# Nanobody variants against a CoA-binding domain-containing protein

The target was a CoA-binding domain-containing protein from Bacteroidota.

Target sequence: MKKKTLVLGASLKPNRYSNIAINRLVSNNQPTVAIGLREGTVNGVTIEKEQVDFKDIDTVTLYLGAKHQPEYYEYIVSLNPKRVIFNPGTENPEFYKILKANNIEVDLACTLVMLATNQY

Starting nanobody, numbered sequentially rather than by an antibody scheme: QVQLVESGGGVVQPGRSLRLSCAASGFTFSDYMAGWYRQAPGKQRELVASIFFESGGTNYADSVKGRFTISRDNSKNTMYLQMNSLKPEDTAVYYCATFEIGPPYVDVYWGQGTQVTVSS

A model of the two together, with the target as the first chain:
Amino acid sequence: MKKKTLVLGASLKPNRYSNIAINRLVSNNQPTVAIGLREGTVNGVTIEKEQVDFKDIDTVTLYLGAKHQPEYYEYIVSLNPKRVIFNPGTENPEFYKILKANNIEVDLACTLVMLATNQY
Amino acid sequence: QVQLVESGGGVVQPGRSLRLSCAASGFTFSDYMAGWYRQAPGKQRELVASIFFESGGTNYADSVKGRFTISRDNSKNTMYLQMNSLKPEDTAVYYCATFEIGPPYVDVYWGQGTQVTVSS
């Protein structure tokens, strides 16, 4: 089943987890869009700087620390994903409350591990 | 070399409890995360529970929430799965897994598995 994914906190640097995540999502045949601080392309995925109104997002995977998440609360809720994945180091109980209040699943997981273990 | 050895499986009646152990060598259960997975005959391997080592954040499959608890004992370099209120549907081979995530590598290390059978 395809799960259209927004990678939030995307990076052009090959040694960053979010960069690897984009590559692995594409290799797993998951439709992928990305937002990050610097525009560019990773494996055919354009990194947008702005909060683009992407349609039909199933999953948002966070590569942002909790301190940087508040500016995205309303945006992510507006996308109405089925789930938000909090990768290690991105945990944010304040955001869990907001997501749960909007019927969005909170998933404390690692996207790379989920892909590597066929659990995505 | 990383080695994971599961133990604690067996045959039990419905409603009973088991505690699985996963002893690690060549790897310390303080790095990133680990998890328990299971595979029933004719089914795909599925996540049962996972734990983030730094934050202690946990994730559980819906089918086991409230019945199973993942934990670790760093002094013994051992991860556990406490399984309460066992059901026939929990019958499977249970595997522990750990992960080395370093850009660009994602490596998964599996144990050999321990059988859990829940039957009358």
């Amino acid at each position: 089943m395809k799960k259209k994914t927004l990678v939030l906190g995307a990076s052009l640097k090959p040694n960053r987890y979010s960069n690897i995540a984009i590559n692995r999502l594409v290799s797993n045949n998951q439709p992928t869009v990305a937002i990050g601080l610097r525009e560019g392309t990773v494996n055919g995925v354009t990194i947008e700087k702005e909060q683009v109104d992407f349609k039909d997002i199933d999953t948002v995977t966070l590569y942002l620390g909790a301190k940087h998440q508040p500016e995205y609360y309303e945006y992510i809720v507006s996308l109405n994903p089925k789930r938000v994945i909090f990768n290690p180091g991105t945990e944010n109980p304040e955001f869990y409350k907001i997501l749960k209040a909007n019927n969005i699943e909170v998933d404390l997981a690692c996207t790379l591990v989920m892909l590597a273990t066929n659990q995505y | 070399q990383v080695q994971l050895v599961e133990s604690g499986g067996g045959v039990v009646q419905p409603g009973r409890s088991l505690r699985l152990s996963c002893a690690a060598s060549g790897f310390t259960f303080s790095d990133y995360m680990a998890g328990w997975y299971r595979q029933a005959p004719g089914k795909q391997r599925e996540l049962v529970a996972s734990i983030f080592f730094e934050s202690g954040g946990t994730n559980y499959a819906d089918s086991v929430k409230g019945r199973f608890t993942i934990s670790r004992d760093n002094s013994k370099n051992t991860m556990y799965l406490q399984m309460n209120s066992l059901k026939p549907e929990d019958t499977a081979v249970y595997y522990c897994a750990t992960f080395e995530i370093g850009p660009p590598y994602v490596d998964v290390y599996w144990g050999q598995g321990t059988q859990v059978t829940v039957s009358s």

All structures and binding outcomes here were computed rather than measured.

## Met33Gln

With Met33Gln, the complex was predicted to form far less readily than with the starting design, which remained the baseline. In CDR1, Met33 had rested against Val113 on a target helix. Glutamine is similar in length but ends in a polar amide, probably a poor partner for valine. The variant could not be placed reliably on the target.

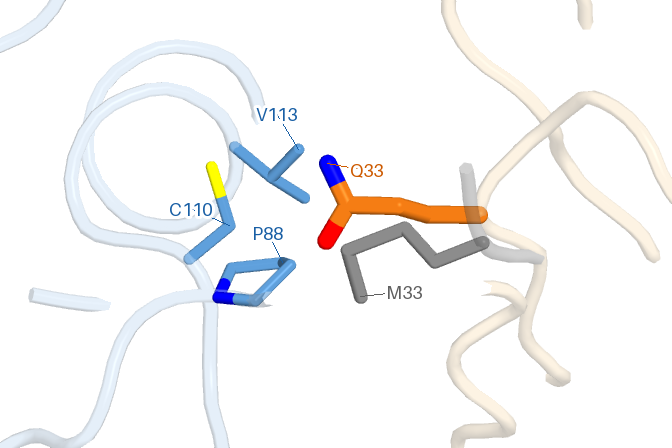
Met33Gln overlaid on the baseline pose, with the old side chain in gray, the new one in orange, and target Pro88, Cys110 and Val113 in blue. Dashes in these pictures mark polar contacts in a single prediction; only those that persist from model to model count as bonds in the text.

## Phe29Pro

Predicted affinity improved with Phe29Pro, and this variant became the baseline. Neither residue at this CDR1 position kept a steady contact with the target. Elsewhere, binder Asn59 lost its hydrogen bond to target Asp107, binder Phe99 left target Thr117, and binder Asp62 came near the similarly charged target Glu105. These changes do not explain the gain. Proline restricts the backbone and may have favored a useful loop shape.

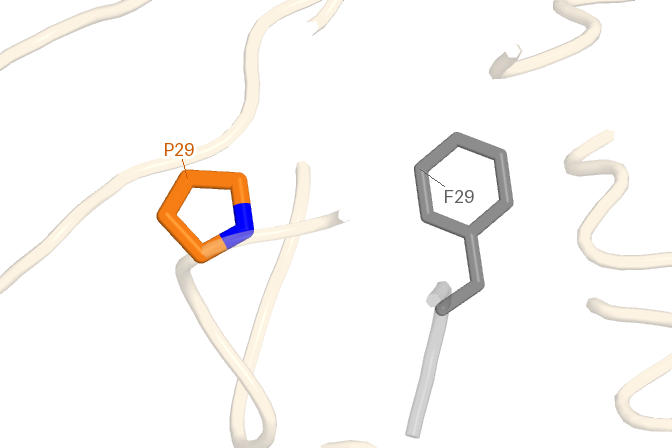
Phe29Pro, with the earlier binder overlaid on the new pose and no target residue near enough to draw.

## Met33Glu

Met33Glu made predicted binding much weaker and was not kept. In this baseline, Met33 only grazed target Cys110 and Val113, yet the glutamate variant had no dependable binding arrangement. Together with the glutamine result, this suggested that the site suits a nonpolar side chain, since a carboxylate would shed water with little in return.

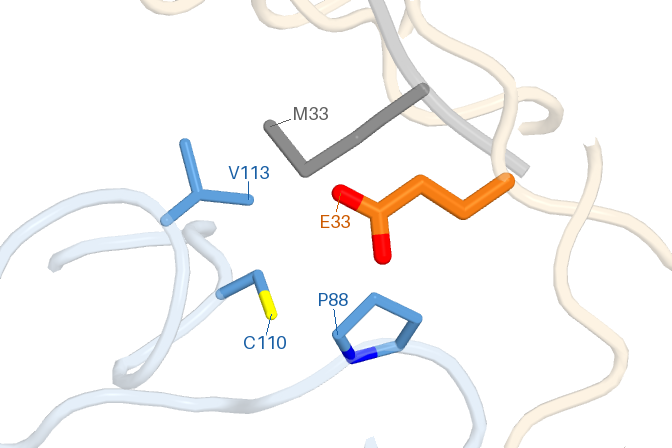
Met33Glu beside target Pro88, Cys110 and Val113.

## Met33Glu + Ile101Val + Val108Thr

The binder was altered by Met33Glu + Ile101Val + Val108Thr. Its modelled grip loosened sharply, and the baseline stood. Besides the light contacts of Met33, the CDR3 residues Ile101 and Val108 had lain against target Tyr17 and Thr117, respectively. No reliable complex emerged. Met33Glu had been very damaging alone, so the result said little about shortening residue 101 or adding a hydroxyl at 108.

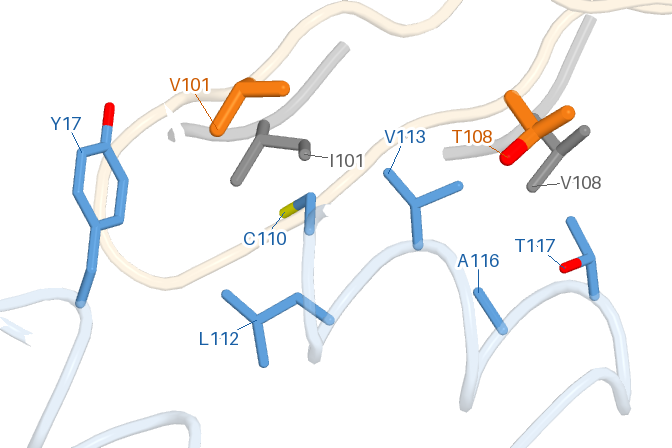
Ile101Val and Val108Thr overlaid on the baseline pose, near target Tyr17, Val113 and Thr117.

## Tyr32Glu

The mutation Tyr32Glu was made in CDR1. The outcome was a decline in predicted binding, so it was dropped. The tyrosine ring had sat against Pro88 in a target loop, whereas glutamate only brushed that residue and target Tyr17. A shorter, charged side chain probably covered the nonpolar proline ring less well.

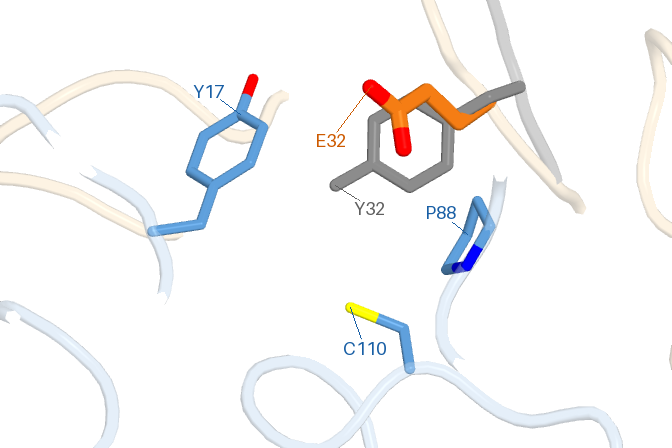
Tyr32Glu with target Tyr17, Pro88 and Cys110.

## Phe52Tyr

After Phe52Tyr, the complex was expected to form much less readily, and phenylalanine was retained. This CDR2 residue had nestled among target Asn87, Pro88, Glu91, Leu108 and Ala109. Tyrosine adds only a hydroxyl, but such a closely surrounded ring may have had no room or hydrogen-bond partner for it. The variant's placement was too uncertain to check this.

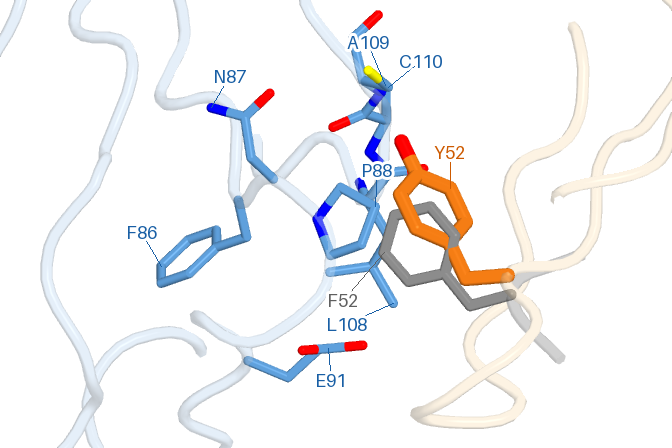
Phe52Tyr overlaid on the baseline pose, among target Asn87, Pro88, Glu91, Leu108 and Ala109.

## Asn59Arg

Computed affinity diminished with Asn59Arg, leaving the baseline unchanged. Asn59, in CDR2, had leaned on Leu108 in a target strand. Arginine kept that contact and formed a salt bridge with target Asp107, while binder Asp62 was no longer close to target Glu105. However, the new positive charge also approached target Arg83. That repulsion, and the cost of ordering a long side chain, may have outweighed the salt bridge.

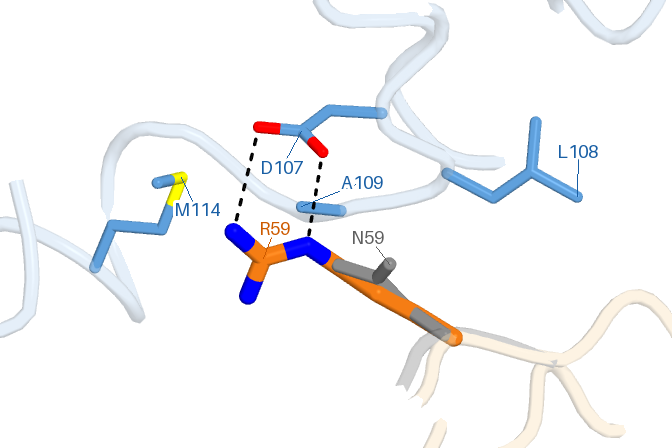
Asn59Arg near target Asp107, Leu108, Ala109 and Met114.

## Asn59Asp

Asn59Asp made modelled binding far weaker and was discarded. Aspartate preserved the contact with target Leu108 but put a negative charge beside target Asp107, the likely cause of the loss. Binder Phe99 regained target Thr117 and binder Asp62 parted from target Glu105, without rescuing the variant. With both Asp107 and Arg83 of the target within reach, position 59 appeared to suit a neutral residue.

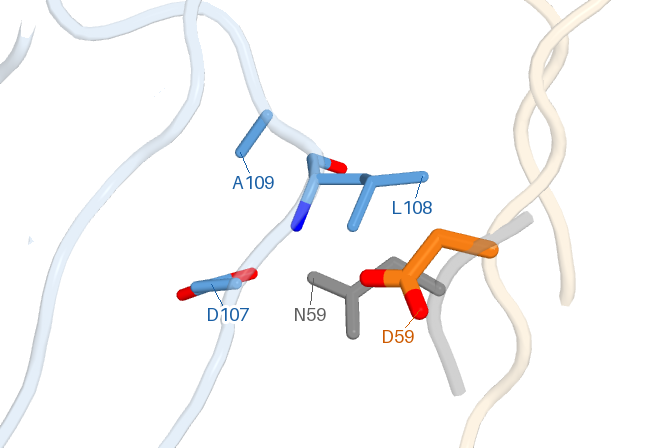
Asn59Asp near target Asp107, Leu108 and Ala109.

## Ser55Ile

CDR2 was altered by Ser55Ile. The predicted hold on the target slackened greatly, so serine stayed. Its hydroxyl had formed a hydrogen bond with target Glu91. Isoleucine cannot make that side-chain bond and would bring a bulky hydrocarbon up to a carboxylate, which may be why no convincing complex was found.

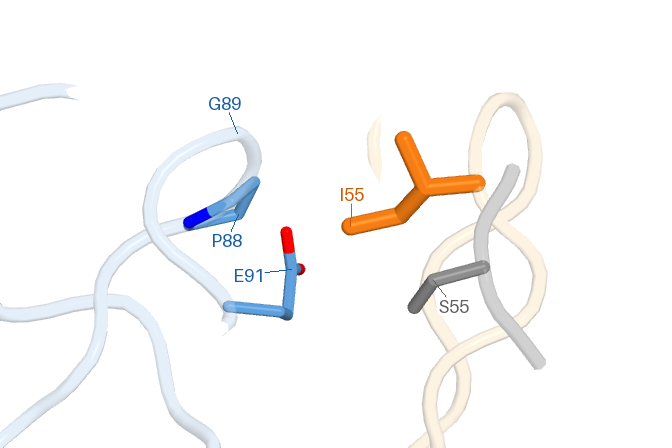
Ser55Ile beside target Pro88, Gly89 and Glu91.

## Phe99Trp

Phe99Trp was introduced in CDR3. The result was a steep decline in computed binding, and the mutation was not kept. Phe99 had pressed against target Val113, while the tryptophan variant had no well-defined position on the target. Both residues are aromatic, so the size or shape of the indole was a plausible obstacle.

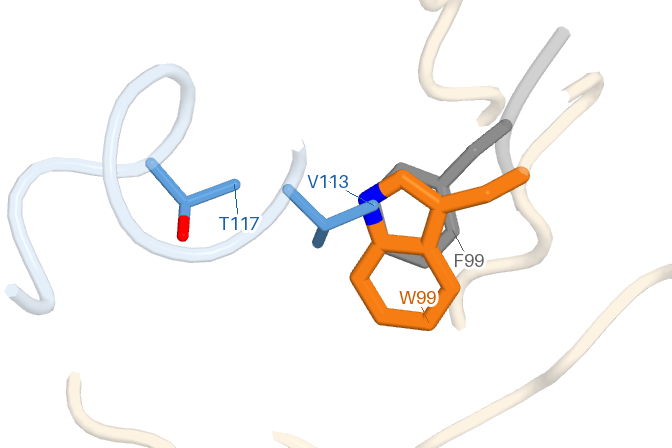
Phe99Trp with target Val113 and Thr117.

## Tyr32Phe + Pro103His + Val106Phe

With Tyr32Phe + Pro103His + Val106Phe, the complex was predicted to form far less readily, and none was carried forward. Binder Tyr32 had contacted target Pro88. In CDR3, Pro103 had fitted against target Asn15, Tyr17 and Ile20, and Val106 against target Arg24, Leu112 and Ala116. The variant gave no trustworthy arrangement. Larger rings may have crowded the CDR3 contacts, but no single mutation could be blamed.

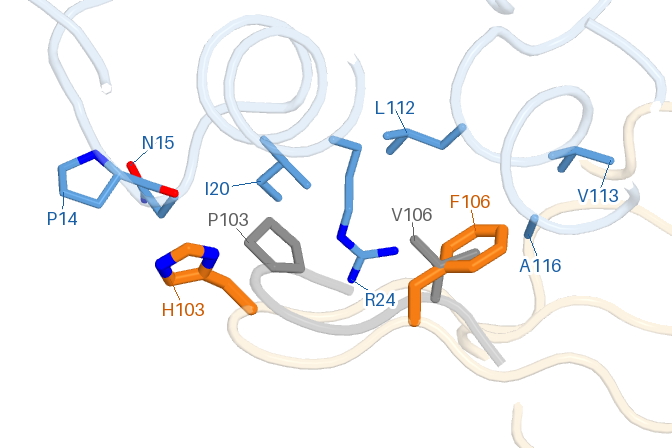
Pro103His and Val106Phe among target Asn15, Ile20, Arg24, Leu112 and Ala116.

## Val108Tyr

Predicted affinity fell far below the baseline with Val108Tyr, which was set aside. Binder Val108, late in CDR3, had rested on Thr117 at the end of a target helix. A large phenol probably did not fit where a compact valine had, although the variant's own contacts could not be established.

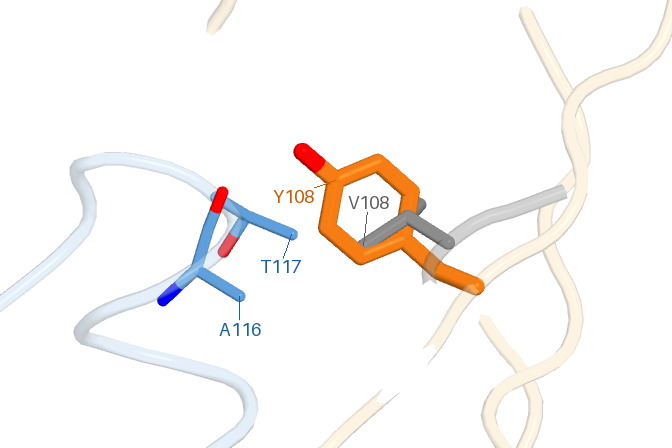
Val108Tyr overlaid on the baseline pose, beside target Ala116 and Thr117.

## Val108Pro

Val108Pro made computed binding much weaker, and valine again stayed. No reliable complex showed whether the contact with target Thr117 survived. Proline is small and nonpolar, so bulk was an unlikely cause. It lacks a backbone NH and constrains the chain, and may have distorted the base of CDR3.

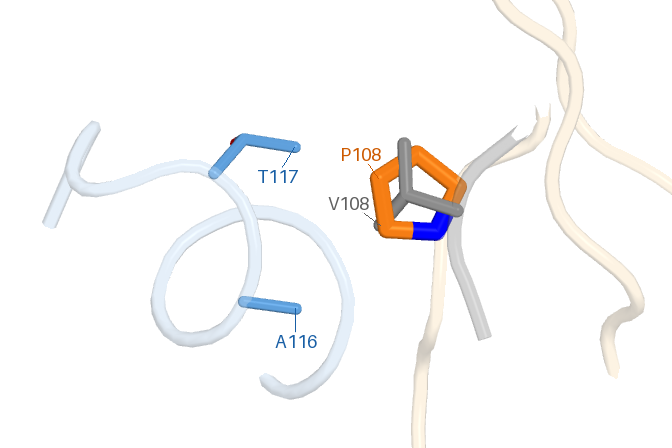
Val108Pro overlaid on the baseline pose, beside target Ala116 and Thr117.

## Phe99Glu

The binder was altered by Phe99Glu. Its expected grip loosened severely, and the baseline was retained. A charge replaced the ring that had covered target Val113, and the binding geometry became uncertain. Read alongside Phe99Trp, this suggested a need for a hydrophobic side chain of about phenylalanine's size.

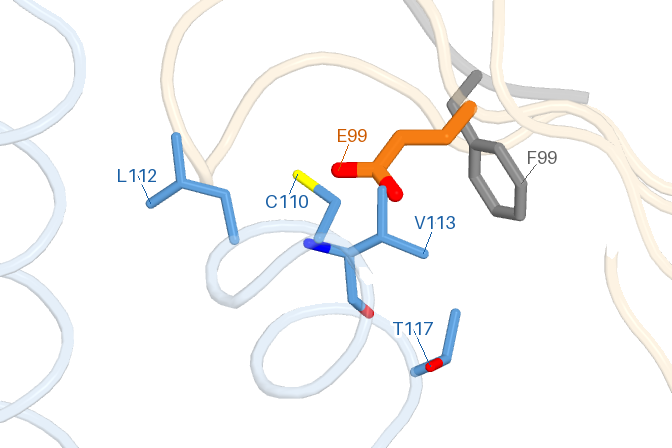
Phe99Glu overlaid on the baseline pose, near target Cys110, Leu112, Val113 and Thr117.

## Ile101Leu

The mutation Ile101Leu was made in CDR3. The outcome was a large decline in predicted binding, so it was dropped. Leucine still met target Tyr17, as isoleucine had, but the binder shifted and its framework residue Trp110 lost contact with target Thr117. The two side chains are isomers, so moving the branch point away from the backbone may have changed how the loop seated.

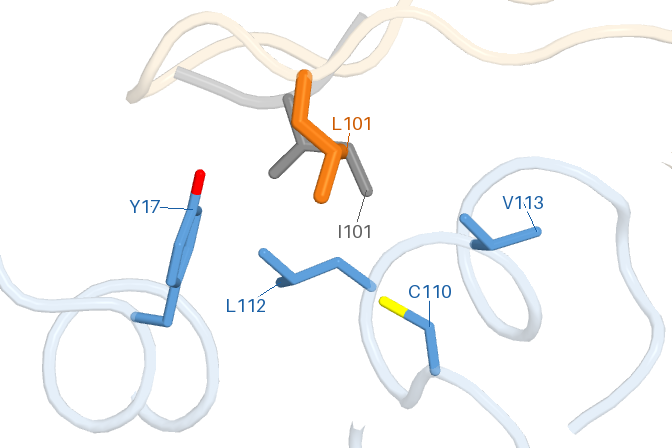
Ile101Leu with target Tyr17, Cys110, Leu112 and Val113.

## Tyr105Gly

After Tyr105Gly, the complex was predicted to form more readily, and the mutation joined Phe29Pro in the baseline. In CDR3, Tyr105 had only skimmed target Arg24, and glycine made similarly faint contact with target Ile20 and Arg24. Binder Pro103 lost its contact with target Tyr17, and binder Asp62 drew away from target Glu105. Glycine may have eased the turn after Pro103 and Pro104 while removing a ring that added little contact.

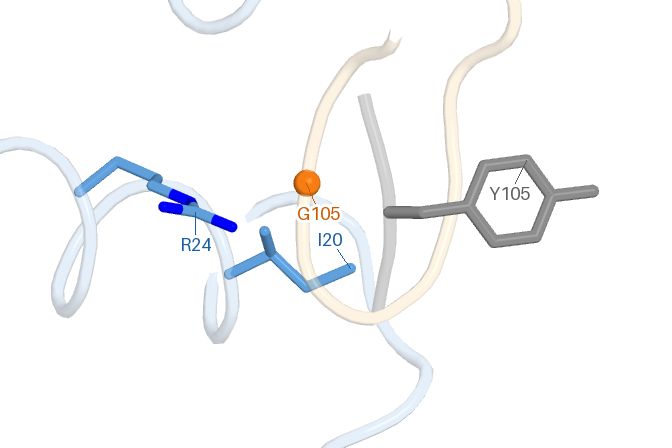
Tyr105Gly near target Ile20 and Arg24.

## Tyr32Met + Glu54Arg + Ile101Val

With Tyr32Met + Glu54Arg + Ile101Val, predicted affinity improved over the baseline, and all three were carried forward. In the preceding model, binder Tyr32 had touched target Tyr17 and Pro88 and hydrogen-bonded to the former. Methionine gave up Tyr17 and lay against target Pro88 and Cys110, a plausible match for a flexible nonpolar chain.

Binder Val101 kept target Tyr17 and exchanged target Val113 for Leu112. Unlike leucine, valine shares isoleucine's branch next to the backbone. Position 54 in CDR2 had no steady target contact before or after, and binder Asp62 returned to the vicinity of target Glu105. The gain could not be assigned to any one mutation.

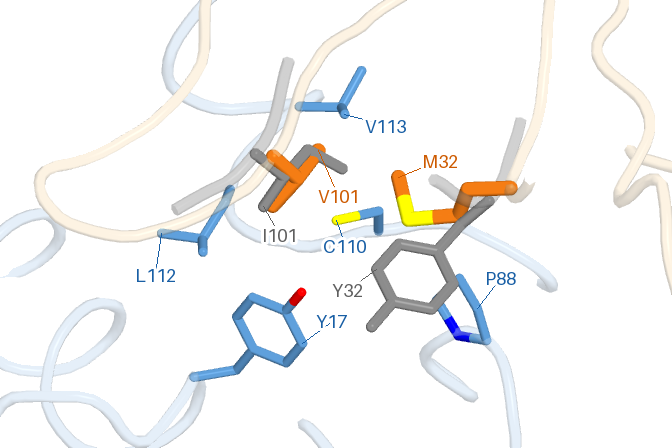
Ile101Val and Tyr32Met among target Tyr17, Pro88, Cys110, Leu112 and Val113.

## Val106Trp

Val106Trp made predicted binding far weaker and was not adopted. Binder Val106 had tucked against Leu112 and Ala116 on the target helix, and the tryptophan variant could not be positioned with any certainty. The space probably suited only a small side chain, consistent with the earlier variant containing Val106Phe.

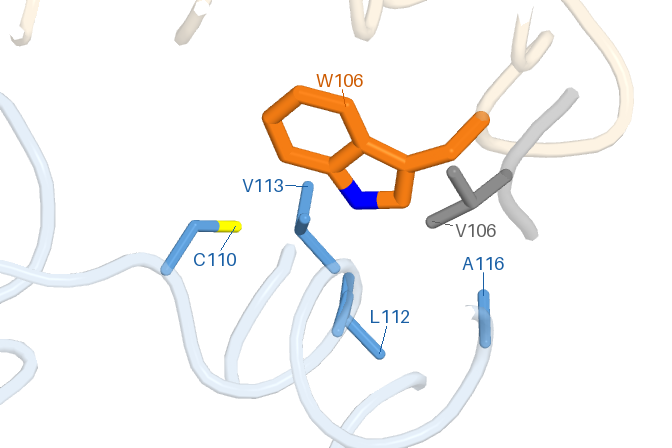
Val106Trp overlaid on the baseline pose, near target Cys110, Leu112, Val113 and Ala116.

## Phe29Pro + Tyr32Met + Glu54Arg + Ile101Val + Tyr105Gly

The best design carried these five mutations. It was predicted to bind far better than the starting nanobody, and its interface was modelled with confidence.

Final sequence: QVQLVESGGGVVQPGRSLRLSCAASGFTPSDMMAGWYRQAPGKQRELVASIFFRSGGTNYADSVKGRFTISRDNSKNTMYLQMNSLKPEDTAVYYCATFEVGPPGVDVYWGQGTQVTVSS

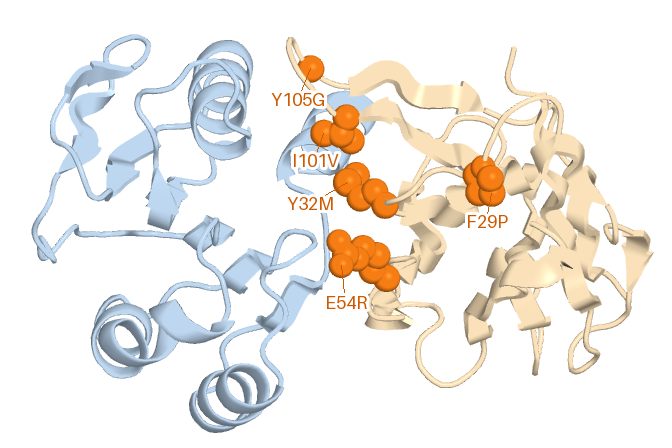
The whole final complex, with the target in pale blue, the binder in pale orange and the side chains that differ from the start as orange spheres.

## What the predictions favored

The predictions favored closely sized nonpolar side chains along the target helix from Leu112 to Thr117. Binder Met33 and Phe99 covered target Val113, binder Val106 met target Leu112 and Ala116, and binder Val108 and Trp110 met target Thr117. Position 101 appeared to suit a beta-branched residue against target Tyr17. Nearby, binder Pro103 rested on target Asn15 and Ile20, and binder Pro104 made a backbone hydrogen bond to target Arg24.

Around target Pro88 and Glu91, the preferred binder had phenylalanine at 52, a hydrogen-bonding serine at 55, and methionine or tyrosine at 32. Neutral Asn59 fared better than either charged replacement. In the framework, Tyr37, Arg45 and Leu47 held target Gln119, the latter two through backbone hydrogen bonds, though none was varied.

The predicted gains came from variants that changed loop positions with little or no target contact, once together with nonpolar replacements at 32 and 101. The predictions argued against polar residues at 33, glutamate at 32 or 99, larger aromatics at 52, 99, 106 or 108, isoleucine at 55, leucine at 101 and proline at 108.